Engineer: The target is a ubiquitin-like domain-containing protein from Bacteroidota, possibly just one domain of it: MKKEKITIKVLIENDRIYVDDYNANQKVQVIVNKTLANLNITAEGRELRHEDGEPITDFSKTIEEANIQDGECLRFVKKSTKPDRDKGFA

The starting binder is an antibody Fv: VH: QVQLQESGAELMKPGASVKLSCKTSGYSLTNIVLEWLKQRPGHGLEWVGEIFPKDDDTKYNEKFKGRATFTADTSSNMAYMQLSSLTTEDSAIYYCARQVYDYAGAFDYWGQGTSVTVSS VL: DIVMTQSPSSLSVSAGEKVTLSCKSSQSLQQKYDGKNYLAWYQQKPGQAPKLLIYGASTRASGVPDRFTGSGSGTDFTLTISSVQAEDLAVYYCQNTLITPRTFGAGTKLELK

The predicted pose of the binder on its target:
């Protein structure tokens, strides 16, 4: 049975953290919007990543579609300024 | 300056629905979490739930699930709570309040409260 | 749901006395990643809305006098009023601010002799 409420944490690069509960059918954008509002910070120059460092780039996906797990601590970090030619090196 | 202004007192019959309003000023309603509270004489404070208007993200106390509905009109800085299927147990003062931005969950500004009386 | 237990339910003290109010939670209010305690204290005077006194267990809200001190961690929290004044007559509530539902204690009523 799918869990209706999951806990997601967002760690900002300098150890600030926002923790909240969400439904797996909500968009990732909700996590980002609530984190930014609660910590009074902006998205400019930042990107969202999974706990393992994998980027989350499509905020219109649901939490389930983005494969975000209950209890996961996402990272909200400064974007790299390197040219795009480096993003394929995985 | 931050202010929350609530609607006036309501006299209701059992089984009816009531819609309470909360007008915010001094900040954008869109980017805050707005809280709804109930206070009955002798029962202290009870959390009804909250809304994040930007995403229409709502959370309800299970005690009110299915009877309480939160909405917001960000263009007018108005938030609303509708409570249906009223009983005498719903007679209370209802508050709206705002979360503190720097520390999650605490409520730094409160409305003056709306008295709801449900009697047959 | 986190149950918040306050004690005493009421107390009567003389002006100038030190007062200690207890709040206990059924689960830890300390957030694992930041080590902070998500506990708030409110003051409610008759006929008024509650007013935030303390958040994060120990941080005074803007305009709150220094005589109010919040302390404690985990499941055990204390609000101390170092020298009670007439305007401190109120009911004091503690609140879980860690998770929803954002539950309150039953309150402690402070009266002056």
């Amino acid at each position: 049975m799918k869990k209706e409420k999951i806990t997601i944490k967002v760690l900002i690069e300098n150890d600030r953290i926002y923790v909240d509960d969400y439904n797996a059918n909500q968009k990732v954008q909700v996590i980002v919007n609530k984190t930014l509002a609660n910590l009074n910070i902006t998205a400019e120059g930042r990107e969202l990543r999974h706990e393992d460092g994998e980027p989350i780039t499509d905020f219109s996906k649901t939490i389930e579609e983005a494969n975000i797990q209950d209890g996961e601590c996402l990272r909200f970090v400064k974007k790299s300024t390197k040219p795009d030619r480096d993003k394929g090196f995985a | 300056q931050v202010q929350l202004q609530e609607s006036g007192a309501e006299l209701m019959k059992p089984g009816a629905s009531v819609k309470l309003s909360c007008k915010t000023s001094g900040y954008s309603l869109t980017n805050i979490v707005l809280e709804w509270l109930k206070q009955r004489p002798g029962h202290g404070l009870e959390w009804v739930g909250e809304i994040f208007p930007k995403d229409d993200d709502t959370k309800y106390n299970e005690k009110f699930k299915g009877r309480a509905t939160f909405t917001a009109d960000t263009s007018s800085n108005m938030a609303y709570m509708q409570l249906s299927s009223l009983t005498t147990e719903d007679s209370a003062i209802y508050y709206c309040a705002r979360q503190v931005y720097d520390y999650a969950g605490a409520f730094d500004y409160w409305g003056q409260g709306t008295s709801v009386t449900v009697s047959s | 749901d986190i149950v918040m237990t306050q004690s005493p339910s009421s107390l009567s003290v003389s002006a100038g006395e030190k007062v200690t109010l207890s709040c206990k939670s059924s689960q830890s209010l300390q957030q694992k990643y930041d080590g902070k305690n998500y506990l708030a204290w409110y003051q409610q005077k008759p006929g008024q809305a509650p007013k935030l006194l303390i958040y994060g267990a120990s941080t005074r809200a803007s305009g709150v006098p220094d005589r109010f001190t919040g302390s404690g961690s985990g499941t055990d929290f204390t609000l101390t009023i170092s020298s009670v004044q007439a305007e401190d007559l109120a009911v004091y509530y503690c609140q879980n601010t860690l998770i929803t539902p954002r539950t309150f204690g039953a309150g402690t009523k402070l009266e002056l002799k």

How does it sit?

Analyst: Every structure and outcome here comes from computation, with no laboratory measurement behind it. Numbering runs sequentially along each chain, and binder residues are marked VH or VL.

CDR-H2 lies against a target helix. VH Phe52, Lys54, Asp55 and Asp57 between them cover target Val30, Asn33, Lys34 and Ala37, while VH Lys59 forms a salt bridge with target Asp20. In CDR-L1, VL Gln31, Tyr33 and Asp34 meet the target's strands around Lys9, Ile17 and Val19. This design is our reference until a mutant beats it.

Engineer: Tell me plainly whether VH p.Asp55Leu/p.Asp102Gly helps or harms binding.

Analyst: It harms predicted binding badly. In the reference, VH Asp55 rests against target Val30 and hydrogen-bonds to Asn33, while VH Asp102 grazes target Arg16 and Asn38. Leucine's side chain cannot make that hydrogen bond, but the mutant has no reliable placement, and this pair alone cannot apportion the blame.

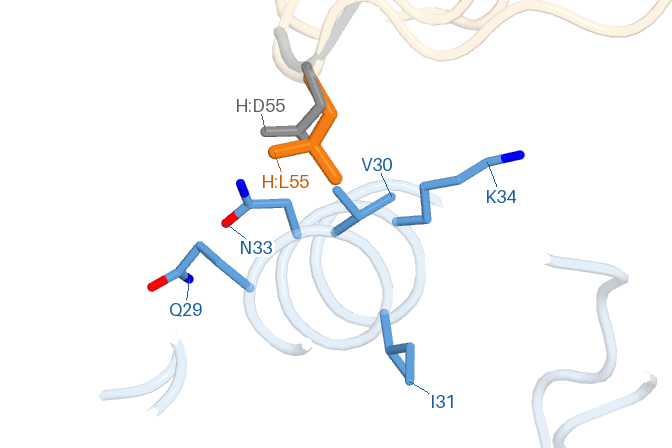
VH p.Asp55Leu overlaid on the reference pose near target Val30, Asn33 and Lys34, with the old side chain gray, the new one orange and target residues blue. Throughout, dashed lines are the polar contacts of just the one model drawn; the discussion ignores those that don't recur across predictions.

Engineer: Should VL p.Tyr33Ser be avoided?

Analyst: Yes, predicted binding drops sharply. VL Tyr33 lies against target Lys9, Ile17 and Cys73, and with serine the binding arrangement becomes uncertain. Serine keeps a hydroxyl but probably cannot replace the broad surface of the ring.

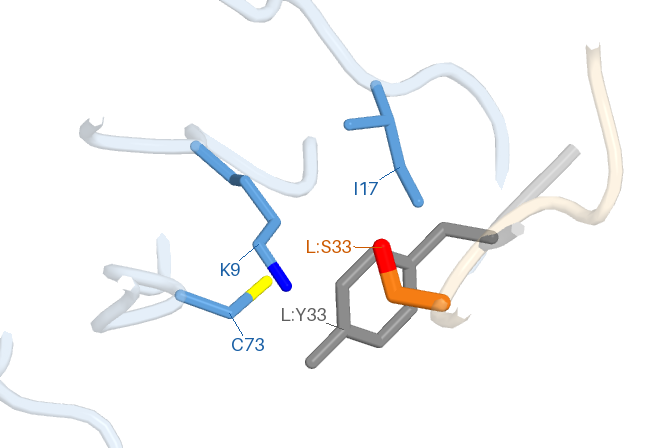
VL p.Tyr33Ser beside target Lys9, Ile17 and Cys73.

Engineer: Does binding survive VH p.Phe52Asp intact?

Analyst: No, it is predicted to weaken greatly. VH Phe52 covers Asn33, Lys34 and Ala37 on the target helix, and the mutant finds no dependable pose. Aspartate is smaller and costly to strip of water, so it likely suits this patch poorly despite the nearby lysine.

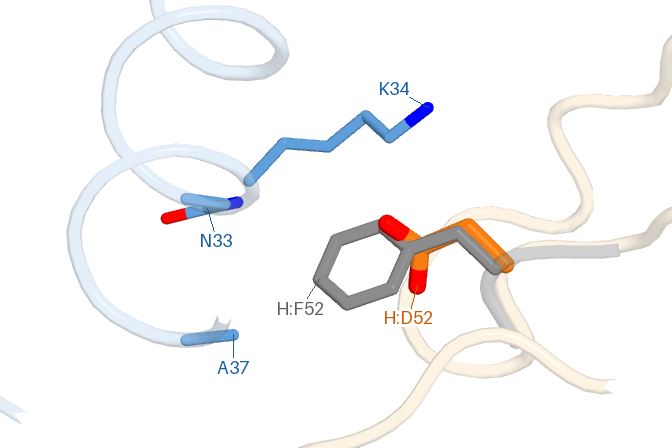
VH p.Phe52Asp on the reference pose, with target Asn33, Lys34 and Ala37.

Engineer: Does VH p.Ala104Asn/VL p.Gln31Asn sacrifice binding strength?

Analyst: Yes, much of the predicted strength goes. VH Ala104 only brushes target Tyr18 and Asn38, and VL Gln31 leans on target Val19. One swap adds bulk and the other shortens reach. The mutant's contacts are unresolved, and either could be responsible.

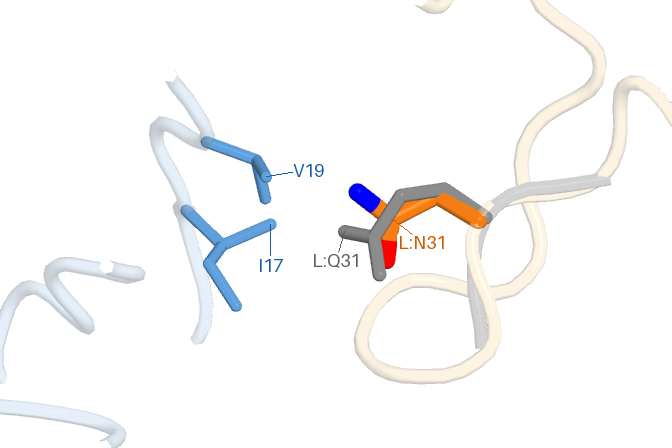
VL p.Gln31Asn on the reference pose, with target Ile17 and Val19.

Engineer: How does VH p.Asp102Gly alone alter recognition of the target?

Analyst: Predicted recognition becomes far worse. The aspartate's faint contacts with target Arg16 and Asn38 hardly explain why the mutant cannot be placed reliably. Glycine may make CDR-H3 too flexible. Since this swap is damaging by itself, the separate effect of VH p.Asp55Leu remains unknown.

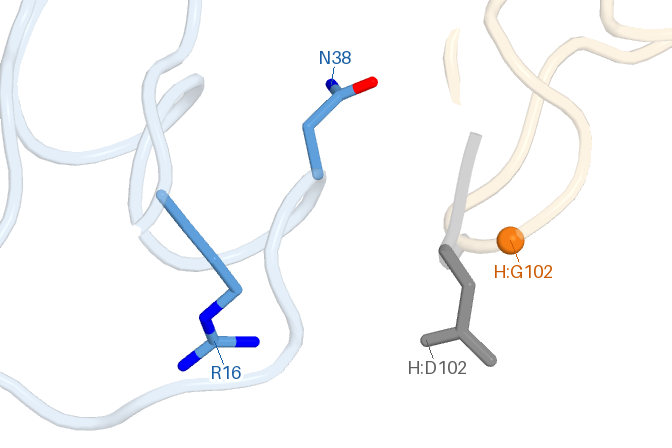
VH p.Asp102Gly near target Arg16 and Asn38.

Engineer: Does VL p.Tyr33Arg help or harm?

Analyst: It does severe harm to modelled binding. Tyrosine's fit against target Lys9, Ile17 and Cys73 gives way to an uncertain complex. Arginine is large, but it lacks the aromatic ring and would bring positive charge near target Lys9, so size alone seems insufficient.

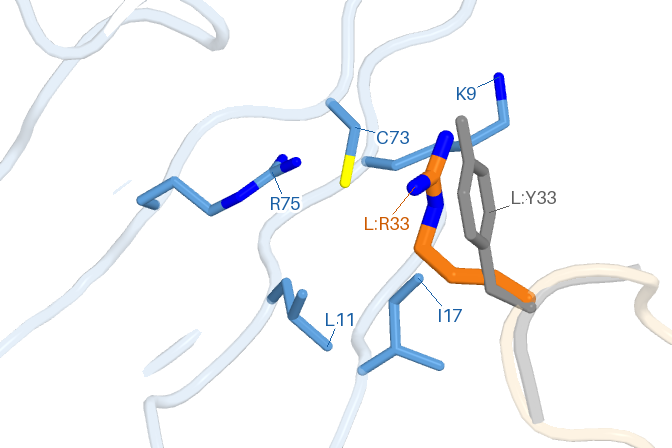
VL p.Tyr33Arg on the reference pose, with target Lys9, Leu11, Ile17, Cys73 and Arg75.

Engineer: Is VL p.Tyr33Gly one to avoid?

Analyst: Yes, computed binding falls steeply. Glycine removes the whole side chain that meets target Lys9, Ile17 and Cys73, and no trustworthy pose emerges. Taken with serine and arginine, this suggests that the ring is what matters.

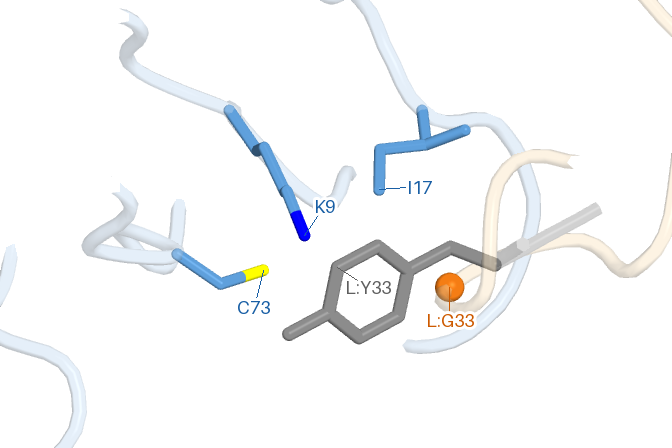
VL p.Tyr33Gly beside target Lys9, Ile17 and Cys73.

Engineer: Does binding come through VH p.Asp57Asn intact?

Analyst: No, it is expected to be far weaker. VH Asp57 hydrogen-bonds to target Gln26, touches Val30 and forms a salt bridge with Lys34. Asparagine has a similar shape but drops the charge and turns an acceptor into a donor. It may fit these polar partners poorly, though without a credible mutant structure we cannot conclude that the charge is essential.

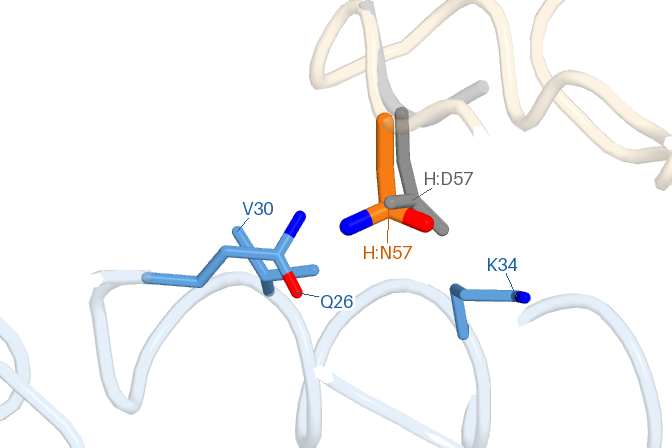
VH p.Asp57Asn among target Gln26, Val30 and Lys34.

Engineer: Does VH p.Phe52Tyr cost binding strength?

Analyst: Yes, a great deal in the prediction. It adds only a hydroxyl to the ring facing target Asn33, Lys34 and Ala37, yet the binder's placement becomes doubtful. Given the aspartate result too, I infer a snug site that disfavors polar groups.

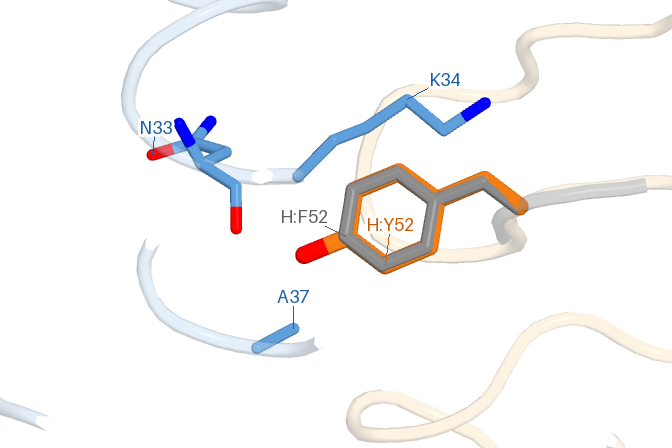
VH p.Phe52Tyr on the reference pose, with target Asn33, Lys34 and Ala37.

Engineer: What does VL p.Gln31Asn by itself do to recognition?

Analyst: Modelled recognition worsens greatly. VL Gln31 reaches target Val19, and asparagine, one methylene shorter, may fall short, although there is no firm pose to confirm that. This swap could account for the earlier loss with VH p.Ala104Asn, whose own effect stays open.

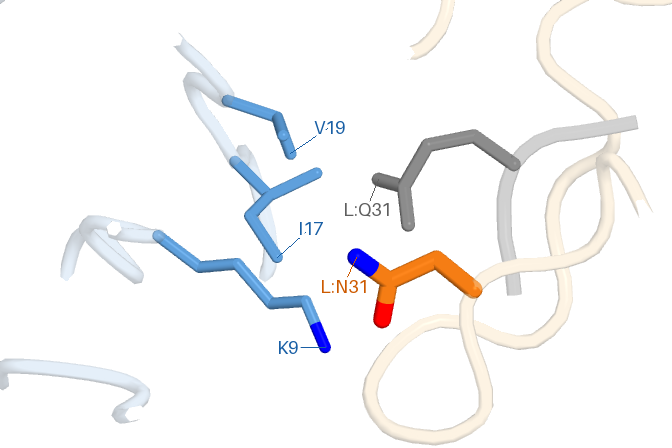
VL p.Gln31Asn near target Lys9, Ile17 and Val19.

Engineer: Tell me whether VH p.Asp102Tyr/VL p.Thr97Asn helps or harms.

Analyst: It helps predicted binding greatly, and both swaps enter the reference. VH position 102 gives up its light touch on target Arg16 and Asn38 and makes no consistent contact, while VL position 97 has none before or after.

The gain appears at VH Tyr101, which now lies against target Tyr18 and hydrogen-bonds to the backbone of Ile17 and Val19. The swaps may help CDR-H3 settle against that strand, but neither can be credited alone.

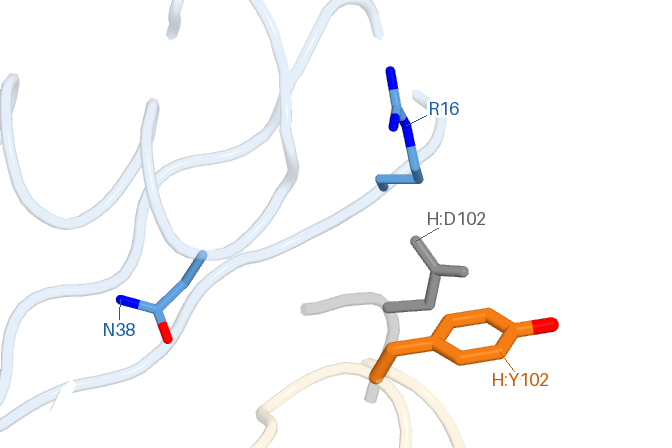
VH p.Asp102Tyr near target Arg16 and Asn38.

Engineer: Should we avoid VH p.Tyr102Gln?

Analyst: No, it boosts predicted binding, and this mutant becomes the reference. Where tyrosine has no lasting contact, glutamine hydrogen-bonds to the backbone of target Leu39. Its flexible, amide-tipped side chain plausibly suits an exposed backbone group at the end of the helix.

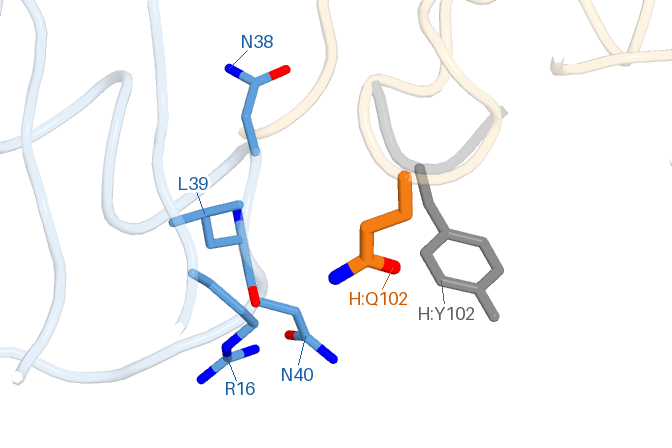
VH p.Tyr102Gln with target Arg16, Asn38, Leu39 and Asn40.

Engineer: Does binding survive VH p.Phe52Asp/p.Asp57Ser?

Analyst: No, computed binding weakens drastically. The pair removes both the ring lying on the target helix and the carboxylate engaging target Gln26 and Lys34, leaving no convincing pose. The added CDR-H3 contacts apparently cannot compensate. VH p.Phe52Asp is already damaging in the starting design, and serine's share is unknown.

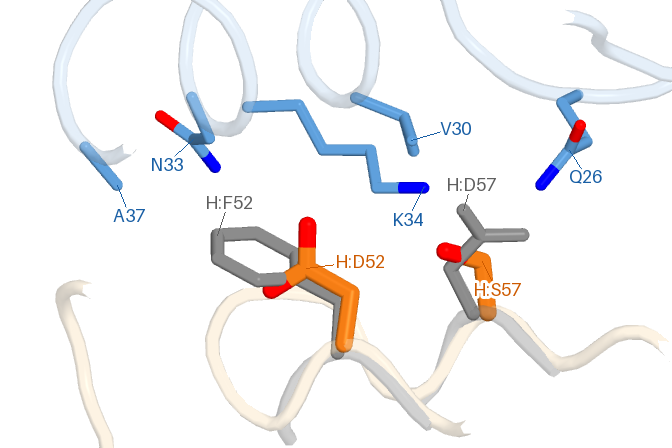
VH p.Phe52Asp/p.Asp57Ser on the reference pose, with target Gln26, Val30, Asn33, Lys34 and Ala37.

Engineer: Does VL p.Asp34Leu sacrifice strength?

Analyst: Yes, the predicted loss is large. Both side chains contact target Ile17, but in the mutant VH Tyr101 loses its hydrogen bond to that residue's backbone. Leucine looks like a natural partner for isoleucine, yet it may disturb how the neighboring loop meets the strand.

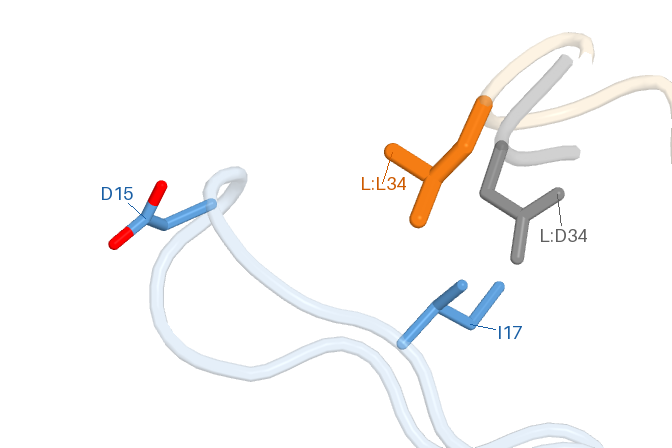
VL p.Asp34Leu beside target Asp15 and Ile17.

Engineer: How does VH p.Asp57Lys/VL p.Tyr33Asp change recognition?

Analyst: Recognition is predicted to be much poorer. In the reference, VH Asp57 pairs with target Lys34, and VL Tyr33 rests on target Ile17 and Lys9, hydrogen-bonding to the latter. The mutant has no well-defined placement. Repulsion between lysines and loss of the ring are both plausible causes.

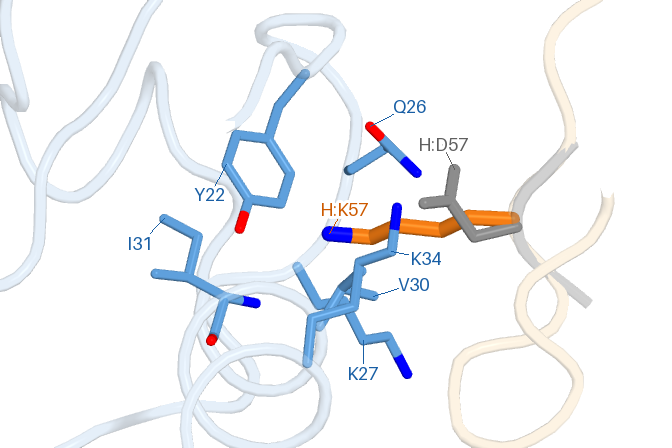
VH p.Asp57Lys on the reference pose, near target Gln26, Val30 and Lys34.

Engineer: Plainly, does VH p.Tyr101Ile help or harm?

Analyst: It harms expected binding severely. VH Tyr101 bonds to the backbone of target Ile17 and Val19 and nestles against Tyr18, Asn38 and Leu39, bridging strand and helix. With isoleucine the pose is unreliable. A shorter, branched side chain with neither ring nor hydroxyl probably cannot span that site.

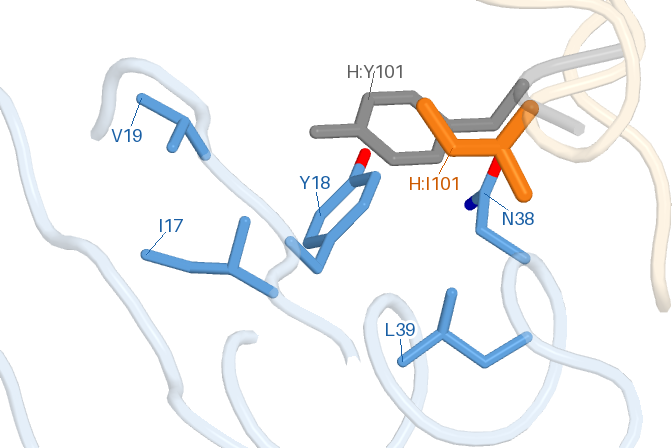
VH p.Tyr101Ile among target Ile17, Tyr18, Val19, Asn38 and Leu39.

Engineer: Should VH p.Val33Thr/p.Asp57Val be avoided?

Analyst: Not necessarily; predicted binding is about the same, so the reference stays. VH position 33 loses a glancing contact with target Asn38. VH Val57 still touches target Val30 but gives up the bonds to Gln26 and Lys34. Elsewhere, VH Gln102 loses its hydrogen bond to target Leu39, and the VL Thr100 backbone gains one to target Lys5.

So the salt bridge is dispensable in this setting. Nonpolar contact with target Val30 may compensate in a way asparagine cannot, but the background and companion swap also differ.

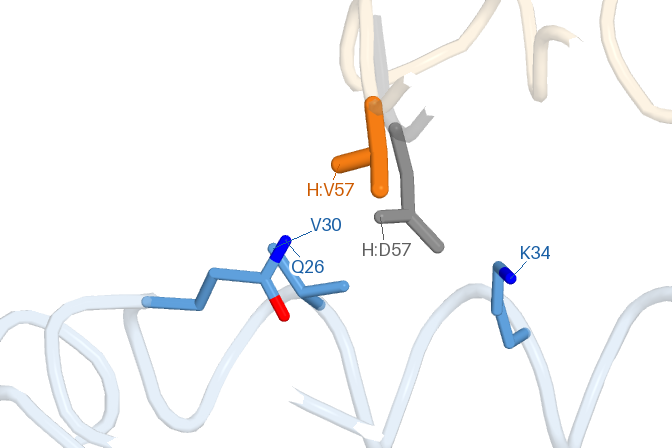
VH p.Asp57Val among target Gln26, Val30 and Lys34.

Engineer: Does VH p.Gln99Phe give up binding strength?

Analyst: No, predicted strength improves, and the swap joins the reference. Both residues merely skim target Asn38. The VL Thr100 backbone gains a hydrogen bond to target Lys5, while VH Asn31 loses contact with target Ala37. That same bond appears in the neutral mutant, so the contacts do not fully explain the gain. Phenylalanine may firm up the base of CDR-H3.

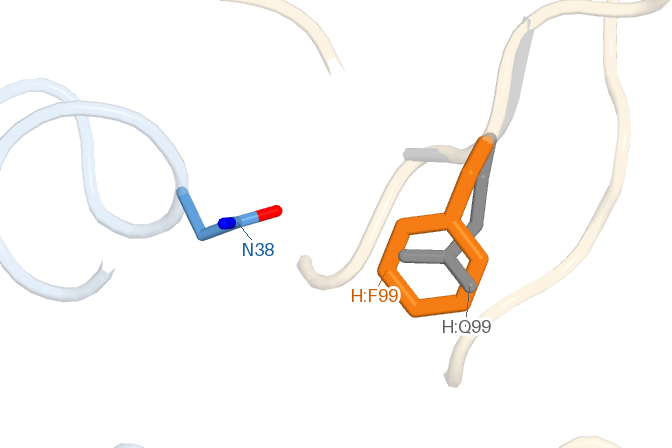
VH p.Gln99Phe near target Asn38.

Engineer: Which design comes out best overall?

Analyst: The one carrying VH p.Gln99Phe/p.Asp102Gln and VL p.Thr97Asn relative to the start. It is predicted to bind far better, with a confidently modelled interface. Its sequence is: VH: QVQLQESGAELMKPGASVKLSCKTSGYSLTNIVLEWLKQRPGHGLEWVGEIFPKDDDTKYNEKFKGRATFTADTSSNMAYMQLSSLTTEDSAIYYCARFVYQYAGAFDYWGQGTSVTVSS VL: DIVMTQSPSSLSVSAGEKVTLSCKSSQSLQQKYDGKNYLAWYQQKPGQAPKLLIYGASTRASGVPDRFTGSGSGTDFTLTISSVQAEDLAVYYCQNNLITPRTFGAGTKLELK

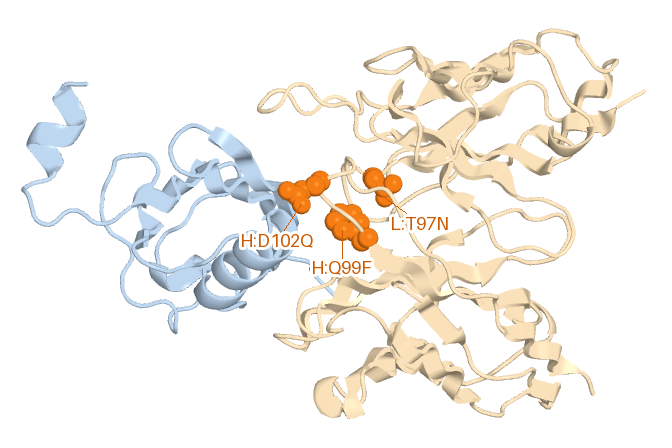
The whole final complex, with the target pale blue, the binder pale orange and side chains that differ from the start as orange spheres.

Engineer: What does this target want from a binder?

Analyst: The predictions favor aromatic anchors: VH Phe52 on the helix, VL Tyr33 over target Lys9 and Ile17, and VH Tyr101 between strand and helix. Around them, they favor the reach of VL Gln31 and aspartate over leucine at VL position 34. Glutamine does best of those tried at VH position 102, where it ends up resting against target Leu39. VH Phe99 seems to help indirectly, while VL Asn97 is never tested alone.

VH Lys54, Asp55 and Lys59 also line the interface, though their individual worth is unknown. VH position 57 takes aspartate, or valine in at least one setting.

The predictions argue against replacing the anchor rings, adding a hydroxyl to VH Phe52 or putting glycine at VH position 102. They also warn against seemingly mild swaps to asparagine at VH position 57 and VL position 31.